The target is the phosphocarrier protein HPr: MSEAKFVVSHPAGLHARPASVFVKTCNTFPCDIKVKNVTTNSATVNAKSVLAVLTLGVDSGHEILVTANGDREGEVLTAIKDLIDTNFGESA

The starting binder is an antibody Fv with a heavy and a light chain: VH: EVQLVESGGGLVQPGGSLRLSCAASGFLSSHSVINWVRQAPGKGLEWVSWIYLGADIIYYADSVKGRFTISRDNAKNSLSLQMNSLRDEDTAVYYCARIDTRILFGGMDVWGQGTTVTVSS VL: DIQMTQSPSSVSASVGDRVTITCRASQGIDFSLAWYQQKPGKAPKFLIYAASTLASGVPSRFSGSGSGTDFTLTISSLQPEDFATYYCLQLYGDPLTFGGGTKVEIK

Residues are numbered sequentially along each chain, without an antibody numbering scheme. The site on HPr has a largely hydrophobic helical face, formed by Val50, Leu51, Leu54 and Thr55. Nearby lie a loop bearing His15 and Ala16, another running from Ala43 to Asn46, and a strand presenting Lys34.

At the start, heavy Val33 and Ile99 and light Leu91 and Leu96 gather around target Leu51. Heavy CDR-H2 covers target Ala16 and Val50, and heavy Thr101 rests against target Leu54. Light Asp30 forms a salt bridge with target Lys34, while the backbone of light Tyr92 hydrogen-bonds to target Asn46. All structures here are models, and the binding effects estimated from them have not been tested by experiment. Each step mutates the best design so far, called the incumbent, and is judged against it.

Step 1 makes light D30E, and predicted affinity is about the same. Glutamate adds one methylene to this CDR-L1 side chain and keeps its negative charge. Either acid reaches target Lys34 to form the salt bridge, and the longer one gains no further steady contact here. The starting design remains the incumbent.

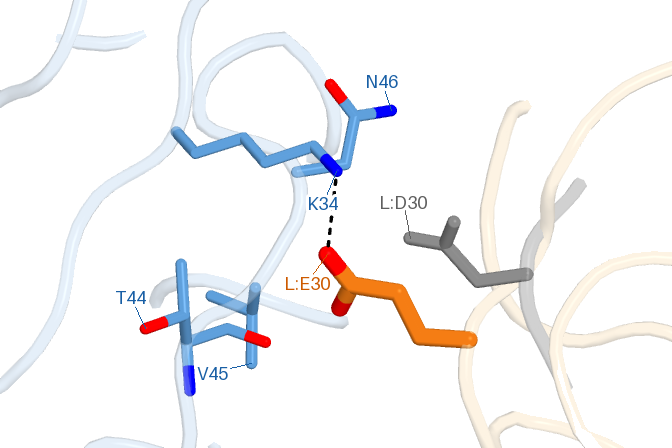
Light D30E is shown with the old side chain in gray, the new one in orange, and target Lys34, Thr44, Val45 and Asn46 in blue. Dashes in these pictures mark polar contacts in a single prediction; the discussion ignores those that don't recur across predictions.

Step 2 combines heavy I99G/L104P with light T53K and leaves predicted affinity essentially unchanged. Glycine removes the packing of heavy Ile99 against target Leu51. Heavy Leu104 only grazes target Ala43, Val45 and Thr55, and proline keeps just the last of these. Light position 53 has no lasting contact in either form. The contacts do not explain why the lost packing carries no net cost, and none of the mutations is kept.

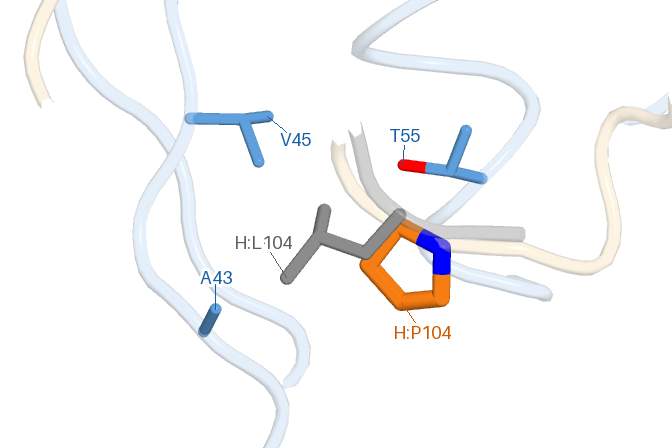
Heavy L104P is shown beside target Ala43, Val45 and Thr55.

In step 3, heavy L104P/F105L with light F31L is predicted to bind better. Heavy Phe105 has no stable hold on the target, whereas leucine settles against target Ala43 and Val45. Light Leu31 also begins to brush target Ala43, and heavy Pro104 stays marginal, near target Thr55. Elsewhere, heavy Tyr52 gains a hydrogen bond to the backbone of target Ala16, and heavy Tyr59 loses its packing against target Val50. Branched aliphatic side chains may fit the small hydrophobic loop residues better than rigid rings do, though no single mutation can be credited. All three enter the incumbent.

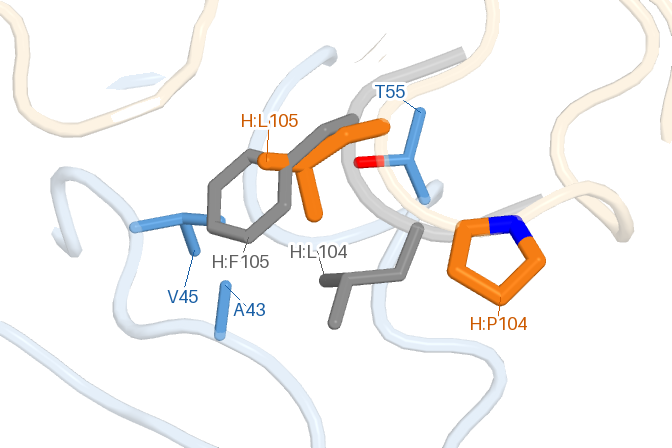
Heavy L104P/F105L is shown near target Ala43, Val45 and Thr55, with the old binder laid onto the new pose.

Step 4 introduces heavy T101F, and predicted affinity falls sharply. In the incumbent, this CDR-H3 threonine lies against target Leu54 and Thr55. Phenylalanine keeps both contacts and reaches target His15, while light Tyr92 picks up target Val45. A longer list of contacts need not mean a better fit: the ring may be too bulky for a space that suits a small, branched residue. Threonine stays.

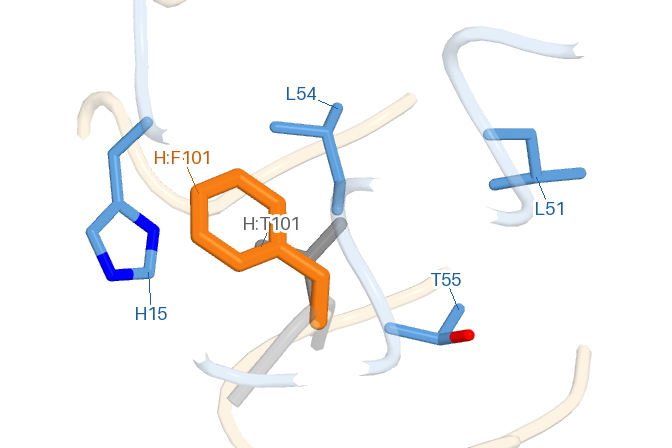
Heavy T101F is shown with target His15, Leu51, Leu54 and Thr55.

Step 5 tries heavy P104L/L105Y, for which predicted affinity is much lower. The restored leucine packs against target Thr55, which proline only skims. Tyrosine retains the contacts with target Ala43 and Val45 and adds a hydrogen bond to the backbone of target Thr44. These gains do not account for the result. An aromatic ring at heavy 105 may fit poorly, as step 3 also suggests, but the two mutations are not separated. Both are discarded.

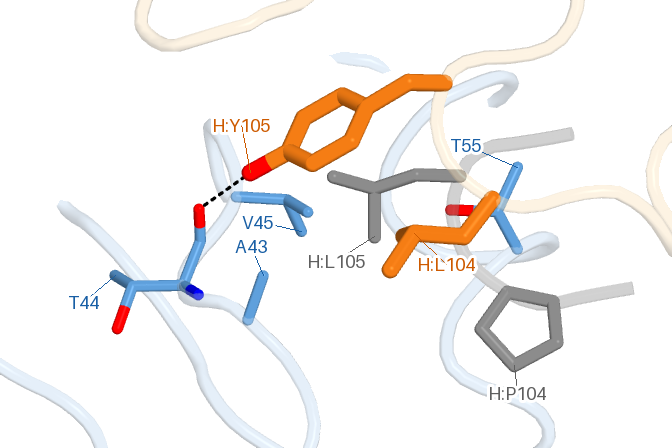
Heavy P104L/L105Y is shown against target Ala43, Thr44, Val45 and Thr55.

With heavy A55G/P104V and light T53R in step 6, predicted affinity holds roughly level. Glycine gives up the contact of heavy Ala55 with target Ala16, valine lightly touches target Ser42, Ala43, Thr55 and Leu56, and light Arg53 finds no steady partner. Heavy Ile57 shifts from target Ser20 to Ala16, and heavy Tyr59 regains target Val50. The backbone of heavy Leu105 gains a hydrogen bond to target Thr55, while heavy Tyr52 loses its bond to target Ala16. Gains and losses plausibly cancel, and the incumbent stands.

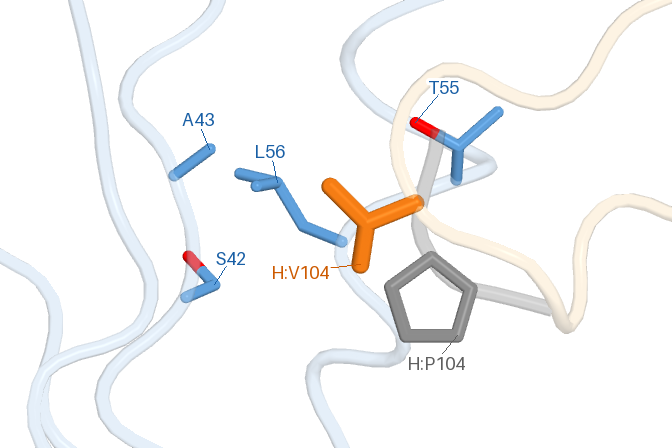
Heavy P104V is shown among target Ser42, Ala43, Thr55 and Leu56.

Step 7 pairs heavy I103L with light G93D, and predicted affinity rises. Heavy position 103 only grazes target Thr55 with either isomer. In CDR-L3, aspartate keeps glycine's faint contacts with target Asn46 and Ser49 and adds one with target Lys48. A carboxylate near that lysine could be electrostatically favorable, but no salt bridge appears, and the contacts leave the cause open. Both mutations are carried forward.

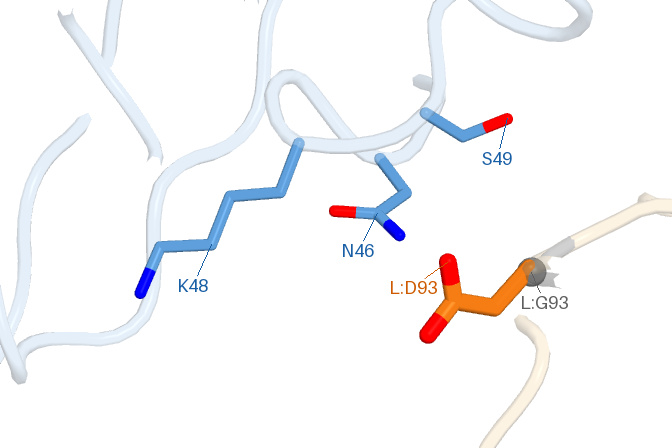
Light G93D is shown near target Asn46, Lys48 and Ser49.

In step 8, heavy L103K is predicted to bind worse. Lysine, like leucine, makes only glancing contact with target Thr55, so the interface offers no direct explanation. The added charge or an altered CDR-H3 conformation may be responsible. The incumbent keeps leucine.

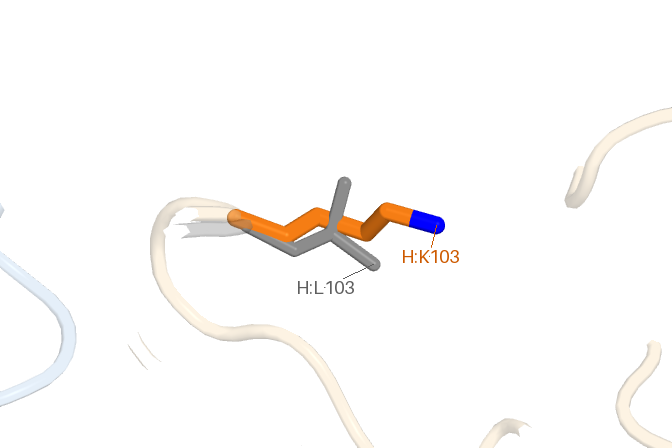
Heavy L103K is shown with no target residue close enough to draw.

Step 9 joins heavy A55G to light D93N, and predicted affinity decreases. Removing the alanine methyl group again costs the packing against target Ala16. Asparagine turns a faint contact with target Asn46 into a hydrogen bond, but gives up the negative charge near target Lys48. Since A55G is tolerated in step 6, the lost charge is a reasonable suspect, although the other mutations there may have masked a cost. Neither is adopted.

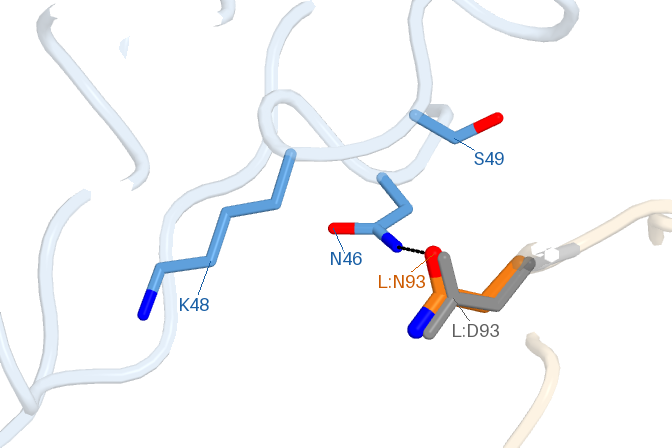
Light D93N is shown with target Asn46, Lys48 and Ser49.

Step 10 makes heavy T101Y, and predicted affinity is lower. Threonine packs against target Leu54 in this incumbent, whereas tyrosine spans target His15, Leu54 and Thr55 and hydrogen-bonds to the histidine. That bond may soften the penalty seen with phenylalanine, though the backgrounds differ. Two single mutations now suggest that this position has little room for a ring, and threonine remains.

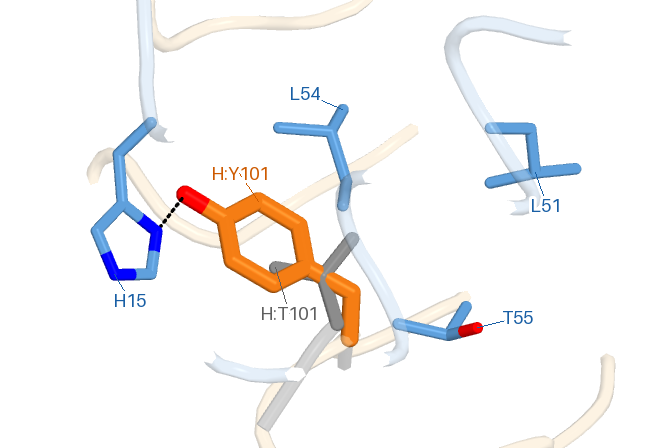
Heavy T101Y is shown beside target His15, Leu51, Leu54 and Thr55.

In step 11, heavy H31Q with light Y92L/D93N is predicted to bind far worse. Heavy Gln31 and light Asn93 replace faint contacts with hydrogen bonds to target His15 and Asn46, respectively. Light Leu92 still lies against target Asn46, but its backbone hydrogen bond moves from that residue to target Ser49. Heavy Leu105 also loses target Val45. The binder may sit less well on this target loop despite the new bonds, though the blame cannot be assigned to one mutation. The incumbent is retained.

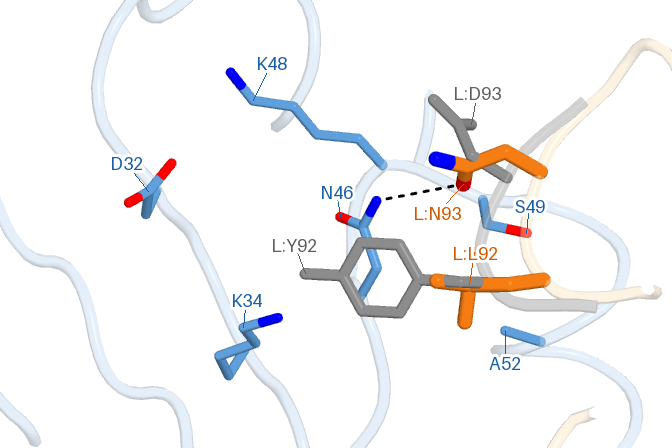
Light Y92L/D93N is shown with target Asp32, Lys34, Asn46, Lys48, Ser49 and Ala52.

Step 12 returns to light D30E, and predicted affinity increases. The salt bridge with target Lys34 persists, and the longer side chain now also packs against target Thr44. The same mutation makes no appreciable difference in step 1, where that packing is absent. The mutations adopted since, which include the neighboring light Leu31, may position the extra methylene to be useful. The value of a mutation can thus depend on its background. Glutamate joins the incumbent.

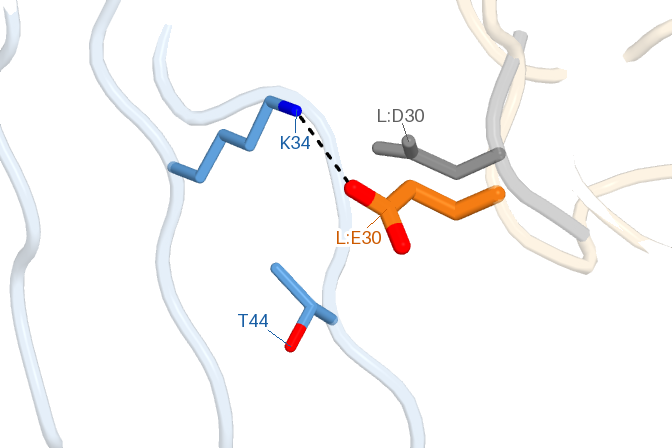
Light D30E is shown next to target Lys34 and Thr44.

Step 13 tests heavy L103Y, and predicted affinity falls. Tyrosine merely brushes target Thr55, as leucine does, so the contacts again give no reason. Together with step 8, this suggests a preference for a medium aliphatic side chain, perhaps for the shape of CDR-H3 itself. Leucine is kept.

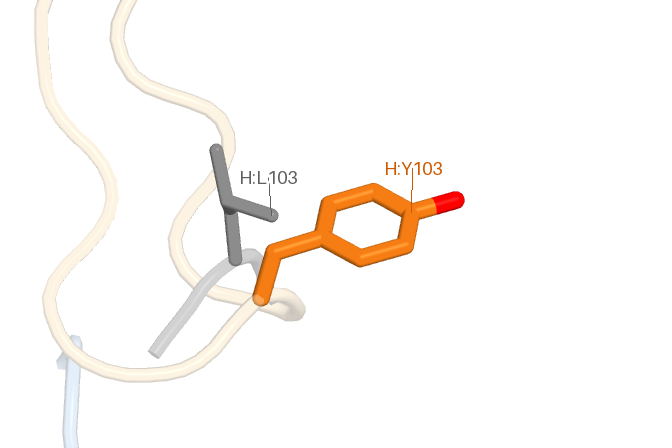
Heavy L103Y is shown without target residues, since none lies close enough to draw.

With light E30S/Y92H in step 14, predicted affinity decreases steeply. Serine is short and uncharged, so the salt bridge with target Lys34 disappears and only a trace of contact with target Thr44 remains. Histidine preserves tyrosine's packing and backbone hydrogen bond at target Asn46 but loses target Val45. Either the lost ion pair or the smaller, more polar ring could contribute, and the pair is dropped.

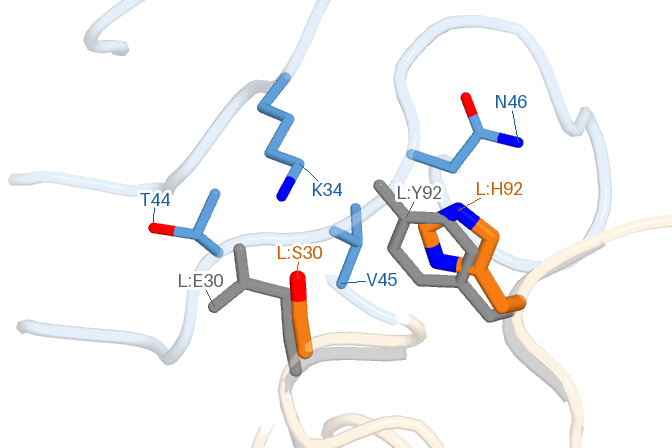
Light E30S/Y92H is shown with target Lys34, Thr44, Val45 and Asn46.

Step 15 combines heavy A55D/T101Q with light D93T, and the variant is predicted to bind worse. Heavy Asp55 keeps target Ala16 and reaches target Arg17, without a salt bridge. Heavy Gln101 holds target Leu54 but loses target Thr55, and heavy His31 gains packing against target His15. Light Asp93 hydrogen-bonds to target Asn46 in the current incumbent, and threonine preserves that bond without the charge. The lost charge and the reduced helix packing are both plausible causes, but neither is isolated. The incumbent does not change.

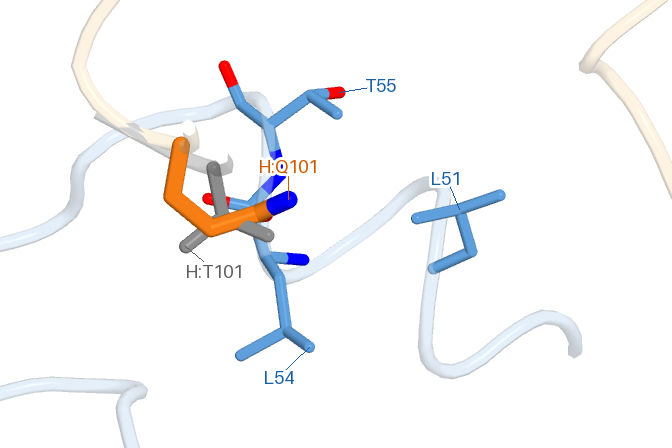
Heavy T101Q is shown against target Leu51, Leu54 and Thr55.

In step 16, heavy T101Y comes with light Y92K/D93L, and predicted affinity is far lower. The variant cannot be placed reliably on the target, so its contacts are unknown. The replaced residues serve two parts of the site: heavy Thr101 meets target Leu54 and Thr55, while the light pair engages target Val45 and Asn46. Disturbing both at once may be too much for this binding arrangement. Nothing is carried forward.

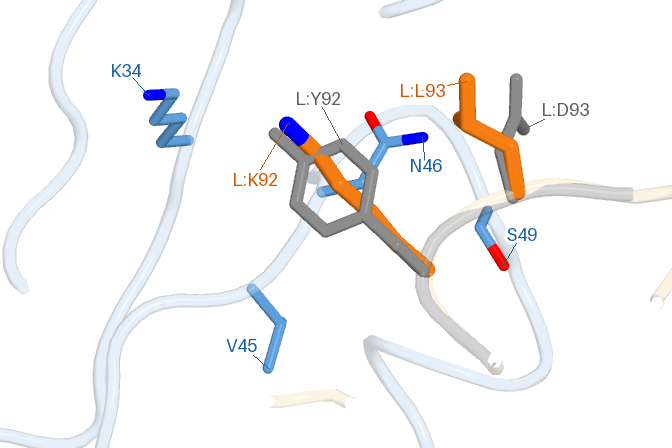
Light Y92K/D93L is shown near target Lys34, Val45, Asn46 and Ser49, with the variant laid onto the earlier design's pose.

Step 17 makes light Y92V, and predicted affinity falls sharply. Valine loses tyrosine's packing against target Val45 and Asn46, and its backbone hydrogen bond switches to target Ser49, as with leucine in step 11. Heavy Trp50 also loses contact with target Leu51. This single mutation isolates the importance of light Tyr92, whose broad ring probably helps seat the binder on the loop. Tyrosine stays.

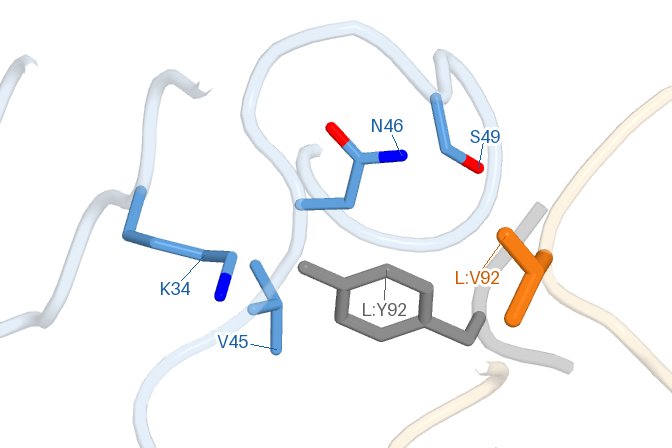
Light Y92V is shown with target Lys34, Val45, Asn46 and Ser49.

The best design overall is the incumbent from step 12, which carries heavy I103L/L104P/F105L and light D30E/F31L/G93D. It is predicted to bind far better than the starting design, and its interface is modeled with confidence.

Its sequence is: VH: EVQLVESGGGLVQPGGSLRLSCAASGFLSSHSVINWVRQAPGKGLEWVSWIYLGADIIYYADSVKGRFTISRDNAKNSLSLQMNSLRDEDTAVYYCARIDTRLPLGGMDVWGQGTTVTVSS VL: DIQMTQSPSSVSASVGDRVTITCRASQGIELSLAWYQQKPGKAPKFLIYAASTLASGVPSRFSGSGSGTDFTLTISSLQPEDFATYYCLQLYDDPLTFGGGTKVEIK

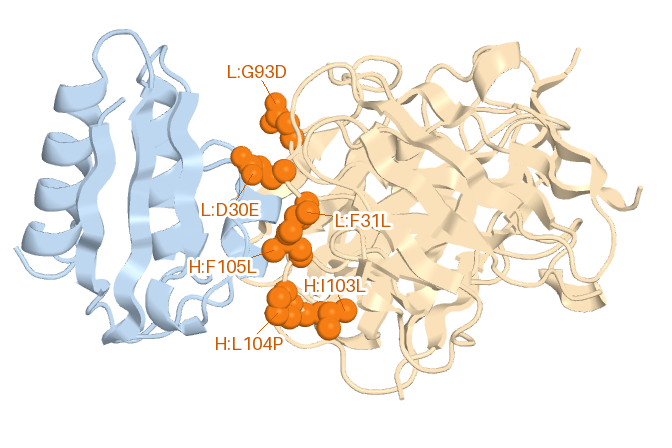
The whole final complex is shown with the target in pale blue, the binder in pale orange, and the side chains that differ from the start as orange spheres.

On the helical face of HPr, the predictions favor a hydrophobic surround for target Leu51, supplied here by heavy Val33, Trp50 and Ile99 and light Leu96, although the isoleucine can be lost in one combination without net cost. They favor a compact threonine at heavy 101, against target Leu54 and Thr55. Heavy Tyr52 and Ala55 cover the adjacent loop at target Ala16.

Along the target loop from Ala43 to Asn46, the clearest preference is for tyrosine at light 92, with its ring packing and backbone hydrogen bond. Glutamate at light 30 is favored where it can reach both target Lys34 and Thr44. Leucines at heavy 105 and light 31, proline at heavy 104 and aspartate at light 93 also belong to the favored design, though their support comes only from combined mutations.

The predictions argue against aromatic rings at heavy 101, lysine or tyrosine in place of heavy Leu103, and smaller substitutes for light Tyr92. Less directly, they disfavor a ring at heavy 105 and the loss of negative charge at light 30 or 93. Added hydrogen bonds and contacts often accompany lower predicted affinity here, so a side chain's size and charge appear to matter more than how many target residues it reaches.